The target is a DUF2262 domain-containing protein from Veillonellaceae, or possibly one domain of it.

Target sequence: MSIVRLPEYEAEFEPEVFEIYALPRSDAHGASPYLKTPKYLHTDRGDFLLNREYQYYTARIDDYAFTLDVDEGSDESCTIALKAFNKIENFKEFEQRISAYISEHLLDLANDWLDNDDQDPITAEIFAKRITMGELAFRNDGTIEVYYDDDDIFWGHCIIANIDAEGNPVHADIAG

Starting antibody Fv, with heavy and light chains each numbered sequentially: VH: EVQLVESGGGLVQPGGSLRLSCAASGFTLRDDVMSWVRQAPGKGLEWVSLIVSPFIIYYADSVKGRFIISRDNSKNTLYLQMNSLRAEDTAVYYCARIGAEDSLDVWGQGTTVTVSS VL: DIQLTQSPSFLSASVGDRVTITCRASQGILKLLAWYQQKPGKAPKLLIYGASNLESGVPSRFSGSGSGTEFKLTISSLQPEDFATYYCQQGIFKSYITFGQGTRLEIK

Backbone model:
Amino acid sequence: MSIVRLPEYEAEFEPEVFEIYALPRSDAHGASPYLKTPKYLHTDRGDFLLNREYQYYTARIDDYAFTLDVDEGSDESCTIALKAFNKIENFKEFEQRISAYISEHLLDLANDWLDNDDQDPITAEIFAKRITMGELAFRNDGTIEVYYDDDDIFWGHCIIANIDAEGNPVHADIAG
Amino acid sequence: EVQLVESGGGLVQPGGSLRLSCAASGFTLRDDVMSWVRQAPGKGLEWVSLIVSPFIIYYADSVKGRFIISRDNSKNTLYLQMNSLRAEDTAVYYCARIGAEDSLDVWGQGTTVTVSS
Amino acid sequence: DIQLTQSPSFLSASVGDRVTITCRASQGILKLLAWYQQKPGKAPKLLIYGASNLESGVPSRFSGSGSGTEFKLTISSLQPEDFATYYCQQGIFKSYITFGQGTRLEIK
């Protein structure tokens, strides 16, 4: 397929709406006749398409969706987020490490949300195996925000974890 | 000081379009879950849309396919593009931040949209 | 869809009265319920989150209770500034935030 698809919005809009997110900001959703040449950021692991409305490059690679922020004060330059992206050599290992952090910090909340008296408490090991990293947002300050599917542990709230510029998870919470 | 300020409301005919803006100050809008909520004249509150991330966006059934929530990180601003407007879309539109336990902890003052022939 | 039904829809009370407003959910929502106060011409203001947690800056005469399907907002001694419309709100099951229909509290 020759059309690059962005990771956003598919369930909410017709497919042709995706192409306008490579266009100038503040344009009408899909009614604009104005087009710009798409801007790509090429990496060893895939090509990222610039989303001008959100000021990031985006791609879906393997099981993950990514965004890489444009540098602060720039329209198209991406150095900080790309550097952070390149430091992670194995995203499956990264996922496992962040999953362990999430399970350690949200385990009590997960058990508080059990609806059935008969259910055994969820263990940290089971919790970590049930949740799945889906999306990673690399920020222009070198930090990372990751989003997990909760496997209905939190009734369909997503799980968000924040990773500092040194690569350490520092916060986890749910959002819905 | 955390603030949200809506703008862009006005009078529009049925079938028309309008874009609302919500300028955030005192916090980085990208870091929070953001929502639009509306209130028709003399009526209660109705949730419209929610944005968690570029990957995770929700709409009320009454606006799906007509409204687009988005944000501009460089301007710290949330948007609501409203298309195919109907008389029942007439309301005051609030932007709001999602806080603890799915609550809406910060609200703007609202901007009025009137859809009338 | 989760529906929230408030009772009463309208309440007349005097300064100093104790009042209770009830919110019932069509299915269990744990403790994920918030309460808001709205005065005419103003945006809503968060009072209570997580069924019982008082938002910063909200007077201690406001309290919340409940879990599952039934929740209550109590004002222990009404003040003149408490006459307003009150809403409950939930945001569970990832796709919908819903509000109760509102309770208008007026001076007797």
């Amino acid at each position: 397929m020759s059309i690059v698809r962005l990771p956003e919005y598919e369930a909410e809009f017709e497919p042709e709406v995706f192409e306008i997110y490579a266009l100038p900001r503040s344009d009408a959703h899909g009614a604009s006749p104005y087009l710009k040449t798409p801007k790509y950021l090429h990496t060893d692991r895939g090509d990222f398409l610039l989303n001008r409305e959100y000021q990031y490059y985006t791609a879906r690679i393997d099981d993950y969706a990514f965004t890489l922020d444009v540098d602060e004060g720039s329209d198209e330059s991406c150095t900080i987020a790309l550097k952070a992206f390149n430091k992670i050599e194995n995203f499956k290992e990264f996922e496992q490490r962040i999953s362990a952090y999430i399970s350690e910090h949200l385990l009590d909340l997960a058990n508080d949300w059990l609806d059935n008296d008969d259910q055994d408490p969820i263990t940290a090991e089971i919790f970590a195996k049930r949740i799945t990293m889906g999306e990673l947002a690399f920020r222009n300050d070198g930090t990372i925000e990751v989003y997990y599917d909760d496997d209905d542990i939190f009734w369909g709230h997503c799980i968000i974890a924040n990773i500092d510029a040194e690569g350490n998870p520092v916060h986890a919470d749910i959002a819905g | 000081e955390v603030q949200l300020v809506e703008s862009g409301g006005g009078l529009v005919q049925p079938g028309g379009s309008l874009r609302l803006s919500c300028a955030a100050s005192g916090f980085t809008l990208r870091d929070d879950v953001m929502s639009w909520v509306r209130q028709a004249p003399g009526k209660g509150l109705e949730w419209v849309s929610l944005i968690v991330s570029p990957f995770i966006i929700y709409y009320a059934d009454s606006v799906k396919g007509r409204f687009i929530i988005s944000r501009d990180n460089s301007k710290n601003t949330l948007y609501l593009q409203m298309n195919s407007l109907r008389a029942e879309d007439t309301a005051v539109y609030y932007c709001a931040r999602i806080g603890a336990e799915d609550s809406l902890d910060v609200w703007g003052q609202g901007t009025t949209v009137t859809v009338s022939s | 869809d989760i529906q929230l039904t408030q009772s009463p829809s309208f309440l007349s009370a005097s300064v100093g009265d104790r009042v209770t407003i009830t919110c019932r959910a069509s299915q269990g929502i744990l403790k994920l319920l918030a309460w808001y106060q709205q005065k005419p011409g103003k945006a809503p203001k968060l009072l209570i989150y997580g069924a019982s947690n008082l938002e910063s800056g909200v007077p201690s005469r406001f309290s919340g209770s409940g879990s599952g399907t039934e929740f209550k907002l109590t004002i222990s001694s009404l003040q003149p500034e408490d006459f307003a419309t009150y809403y409950c709100q939930q945001g569970i099951f990832k796709s919908y935030i819903t509000f109760g229909q509102g309770t208008r509290l007026e001076i007797k």

All structures and binding outcomes here are computed predictions, not measurements.

Does heavy Y59M, in CDR-H2, make the antibody bind better?

Result: No, predicted binding stays about the same, and the starting design remains the template. Heavy Y59 rests against target F13, while methionine finds no steady partner. The pose shifts and light S95 gains a hydrogen bond to the backbone of target G176, which may offset the loss.

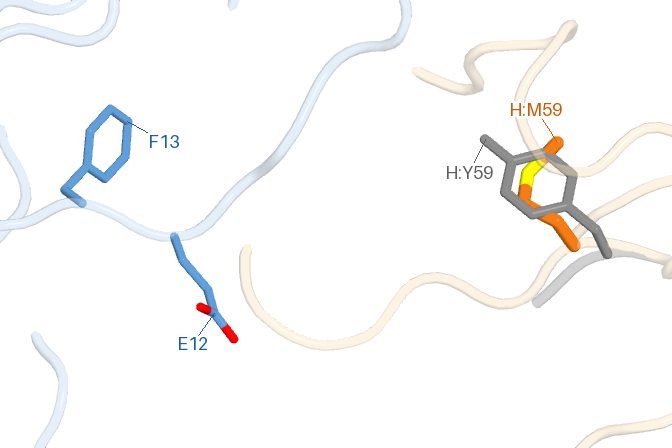
Heavy Y59M near target E12 and F13, with the old side chain gray, the new one orange and target residues blue. These views use one predicted model apiece and draw its polar contacts as dashes; only those that persist from model to model count as bonds in the text.

Does heavy F55Y with light G91L reduce affinity?

Result: Yes, predicted affinity falls, so neither swap is kept. In CDR-H2, heavy F55 lies against target A65, F66, T67, E135 and Y147; tyrosine loses both aromatic partners. In CDR-L3, light L91 only grazes target H157, as glycine did, along with G176. The lost packing is a plausible cause, though the swaps are not separated here.

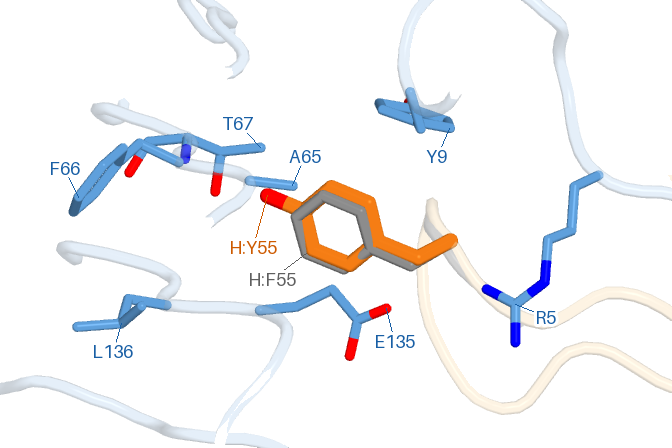
Heavy F55Y near target A65, F66, T67 and E135.

What is the effect of heavy D102E with light G28Q?

Result: Negative, as predicted against the template, which stays. In CDR-H3, heavy D102 hydrogen-bonds to target H157; the longer glutamate keeps the contact but loses the bond. In CDR-L1, light Q28 packs against target W155 as neighboring light L30 loses it. Either change could be responsible.

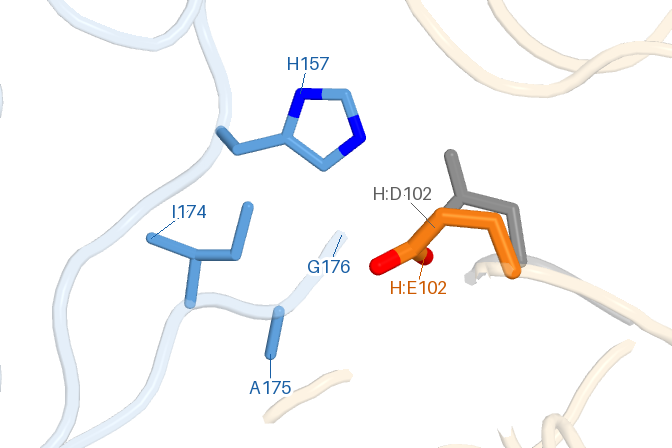
Heavy D102E near target H157, A175 and G176.

Should we expect heavy V33L to leave binding intact, or change it?

Result: Leave it intact, by the prediction, so the template is unchanged. This CDR-H1 valine only brushes target A175, and leucine reaches far enough to pack against it. That small added hydrophobic contact apparently counts for little.

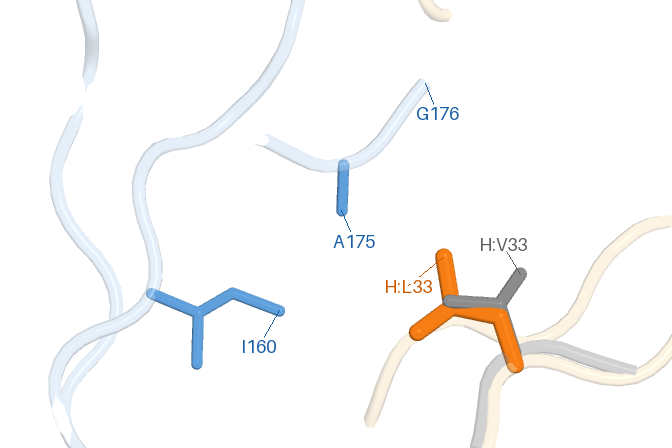
Heavy V33L near target I160, A175 and G176.

What is the likely effect of heavy P54L with light F93Y?

Result: A large predicted gain, and this variant becomes the template. In CDR-H2, leucine keeps proline's contact with target Y56 and adds T67. In CDR-L3, tyrosine lies against target W155 just as phenylalanine did. As the pose shifts, heavy S53 gains a hydrogen bond to target E135, heavy V52 meets target Y147, and heavy F55 trades target F66 and Y147 for R60. Removing proline's backbone constraint may let the loop settle better, but neither swap can be credited alone.

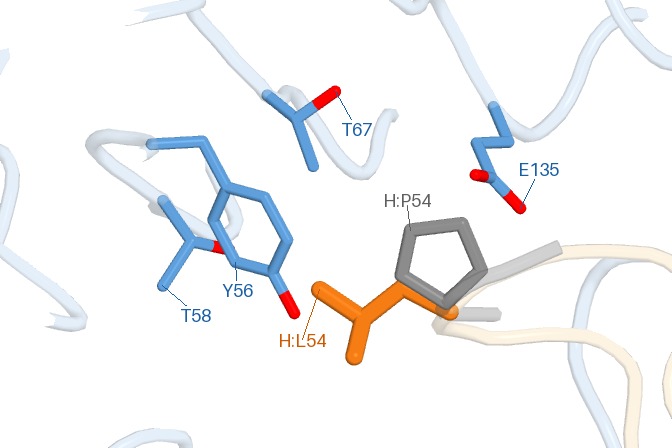
Heavy P54L near target Y56, T58, T67 and E135.

If heavy S53Q and light Y96L were the only differences from the template, would binding remain the same?

Result: No, it is predicted to drop sharply, and both are discarded. In CDR-H2, the longer glutamine still touches target Y147 but hydrogen-bonds to E145 instead of E135, while heavy V52 loses target Y147. A short side chain may fit better here. Light position 96 has no steady target contact either way, though an indirect effect on CDR-L3 is possible.

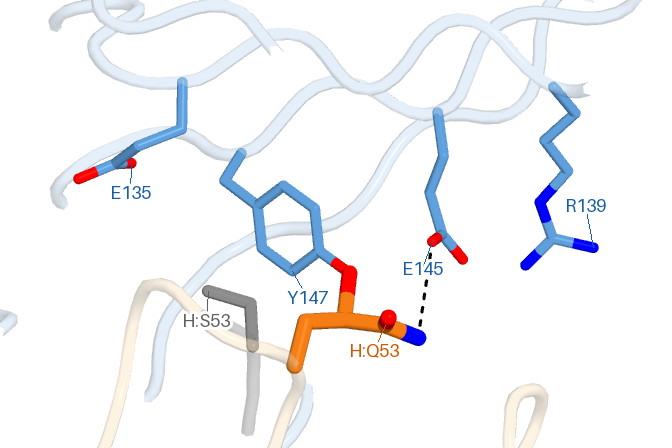
Heavy S53Q near target E135, E145 and Y147.

Does heavy V33K/I56V make the antibody bind better?

Result: No, predicted binding is far worse, and the template stands. Heavy K33 packs against target A175, bringing a charge to a small nonpolar site that valine only skimmed. In CDR-H2, shortening heavy I56 gives up target Y147 and C158 for F13. The hydrogen bond from heavy S53 to target E135 also disappears. Both swaps may contribute.

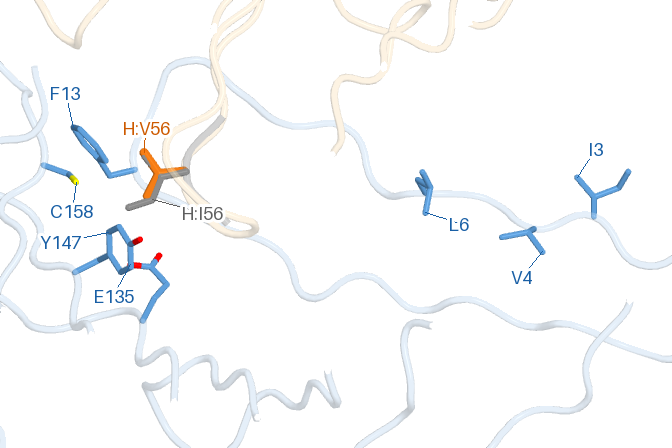
Heavy I56V near target F13, Y147 and C158.

Does light L30Q reduce affinity?

Result: Yes, modelled affinity decreases, so leucine stays. This CDR-L1 leucine touches both target W113 and W155, whereas glutamine holds only W113. Across the interface, heavy L54 slips off target T67. The broad tryptophan rings probably suit a nonpolar neighbor better than an amide.

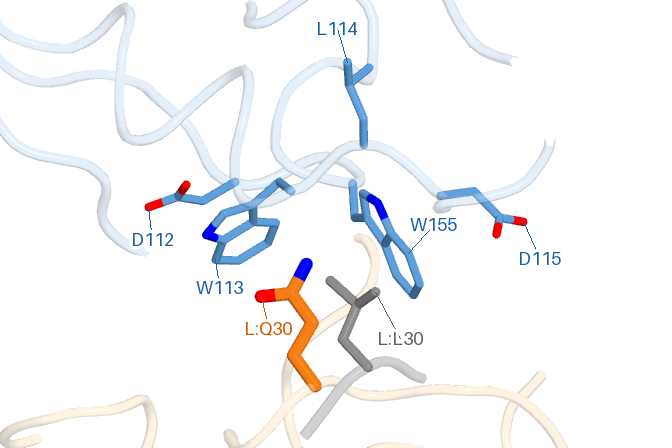
Light L30Q near target W113 and W155.

What is the effect of heavy F55Y alone?

Result: Negative, and strongly so in the prediction; the swap is dropped. Tyrosine retains phenylalanine's contacts with target R60, A65 and E135 but loses T67, as does heavy L54. Framework residues heavy D72 and Y79 also leave target Y54. The added hydroxyl gains no hydrogen bond and seems to disturb a close fit.

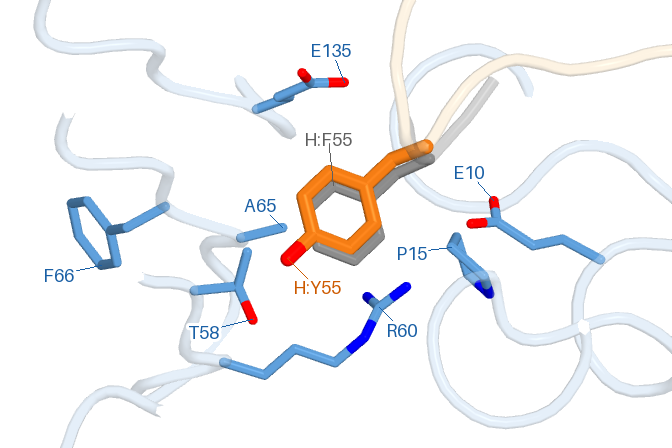
Heavy F55Y near target R60, A65 and E135.

Should we expect light L30K to leave binding intact, or change it?

Result: Change it, much for the worse in the model, so the template holds. Lysine keeps leucine's contacts with target W113 and W155 and adds hydrogen bonds to the backbone of target W113 and L114. Those local contacts do not explain the loss. The shifted pose might, since heavy S53 loses target E135 and heavy L54 loses target T67.

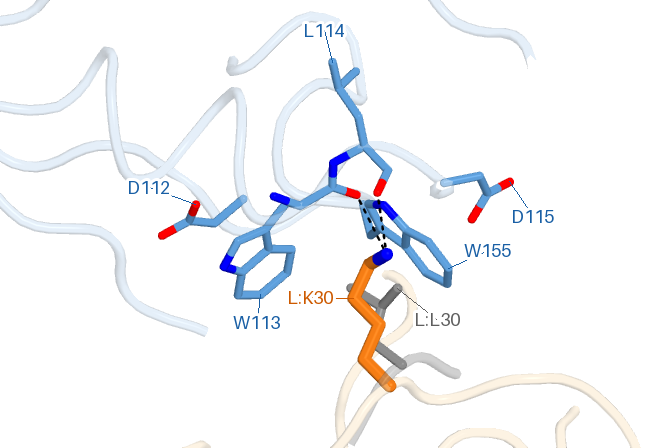
Light L30K near target W113, L114 and W155.

What is the likely effect of heavy R30Q/I98T?

Result: A large predicted loss, and neither swap carries forward. In CDR-H1, heavy R30 forms a salt bridge with target D69 and lies against target R139 despite their like charges. Neutral glutamine loses the bridge and hardly reaches R139. In CDR-H3, threonine gives up isoleucine's faint contact with target G176. The missing bridge is the more obvious suspect, but is not isolated.

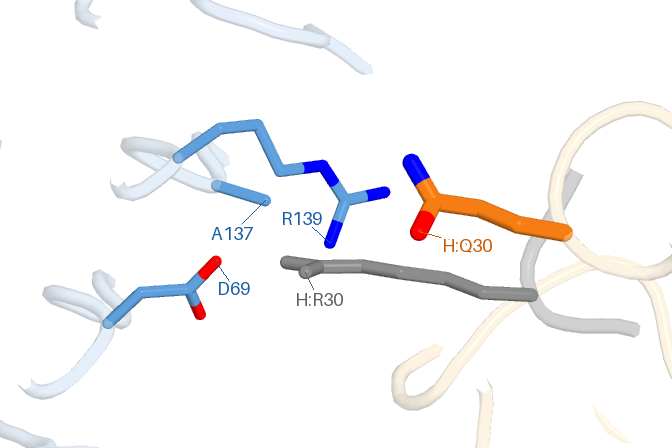
Heavy R30Q near target D69 and R139.

If heavy L54V were the only difference from the template, would binding remain the same?

Result: No, it is predicted to increase, making this variant the new template. Valine preserves leucine's contacts with target Y56 and T67. Next door, heavy F55 moves from target R60 to T58, and light I92 gains target W113. The more compact side chain may let both chains seat more closely.

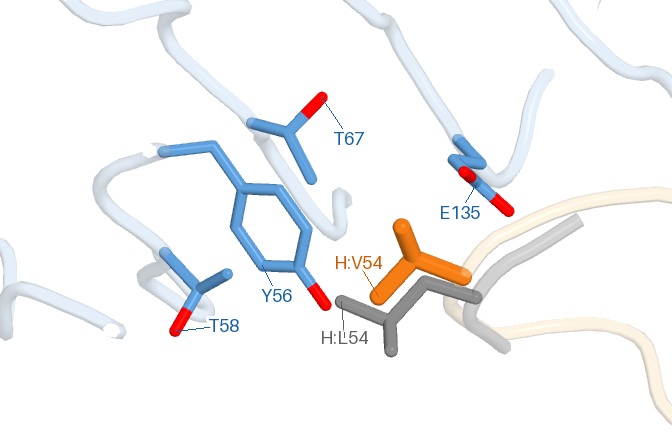
Heavy L54V near target Y56, T58 and T67.

Does heavy R30I/I56V make the antibody bind better?

Result: No, predicted binding is far weaker, and both swaps are set aside. Heavy I30 has no steady target contact, forfeiting arginine's salt bridge to target D69. Heavy V56 keeps target C158 but loses Y147, and framework heavy R19 loses its salt bridge to target E53. Lost charge pairing and thinner packing probably both matter.

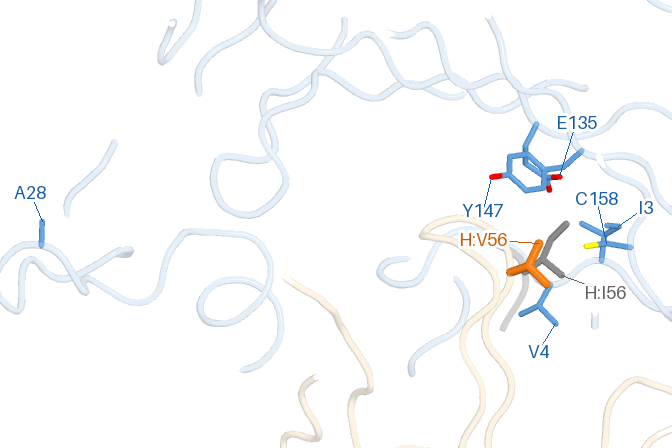
Heavy I56V near target E135, Y147 and C158.

Does heavy V52I with light L30K reduce affinity?

Result: Yes, computed affinity decreases, and the template is retained. In CDR-H2, heavy I52 keeps target C158 but exchanges Y147 for A175. Light K30 retains both target tryptophans and hydrogen-bonds to the backbone of target L114, yet the heavy chain again loses its bond to target E135. Lysine's earlier showing makes it a suspect, while isoleucine's share is unclear.

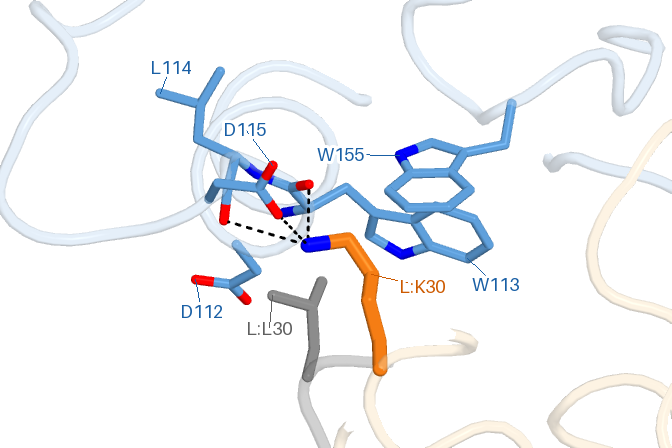
Light L30K near target W113, L114 and W155.

The best design overall carries heavy P54V and light F93Y. It is predicted to bind far better than the start, with a confidently modelled interface.

Final sequence: VH: EVQLVESGGGLVQPGGSLRLSCAASGFTLRDDVMSWVRQAPGKGLEWVSLIVSVFIIYYADSVKGRFIISRDNSKNTLYLQMNSLRAEDTAVYYCARIGAEDSLDVWGQGTTVTVSS VL: DIQLTQSPSFLSASVGDRVTITCRASQGILKLLAWYQQKPGKAPKLLIYGASNLESGVPSRFSGSGSGTEFKLTISSLQPEDFATYYCQQGIYKSYITFGQGTRLEIK

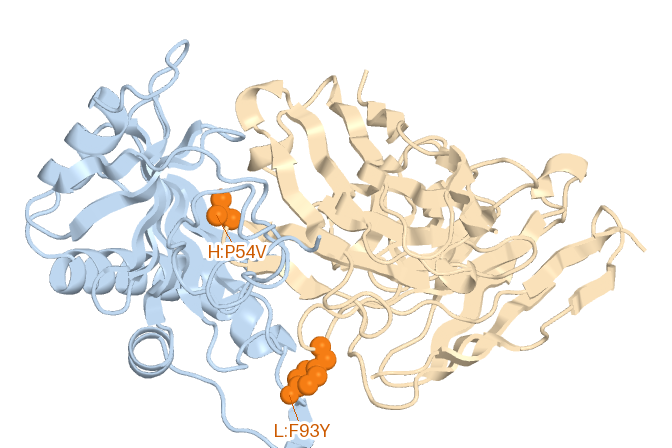
The whole final complex, with the target pale blue, the binder pale orange and side chains that differ from the start as orange spheres.

What does this target want from a binder? Against its strands, the predictions favor a closely fitting, mostly hydrophobic CDR-H2: heavy V54 on target Y56 and T67, heavy F55 on target T58, A65, T67 and E135, and heavy V52 and I56 on target Y147 and C158. Target W113 and W155 suit nonpolar or aromatic partners, here light L30, L32, I92 and Y93.

The favored polar contacts pair heavy R30 with target D69, heavy D31 with target R139, and the short heavy S53 and D102 with target E135 and H157, respectively. The heavy framework also meets target E53 and Y54.

The predictions disfavor tyrosine at heavy 55 and glutamine or lysine at light 30, even when new hydrogen bonds form. More tentatively, since these swaps come only in pairs, they argue against removing the charge at heavy 30, shortening heavy 56, or lengthening heavy 53 or 102.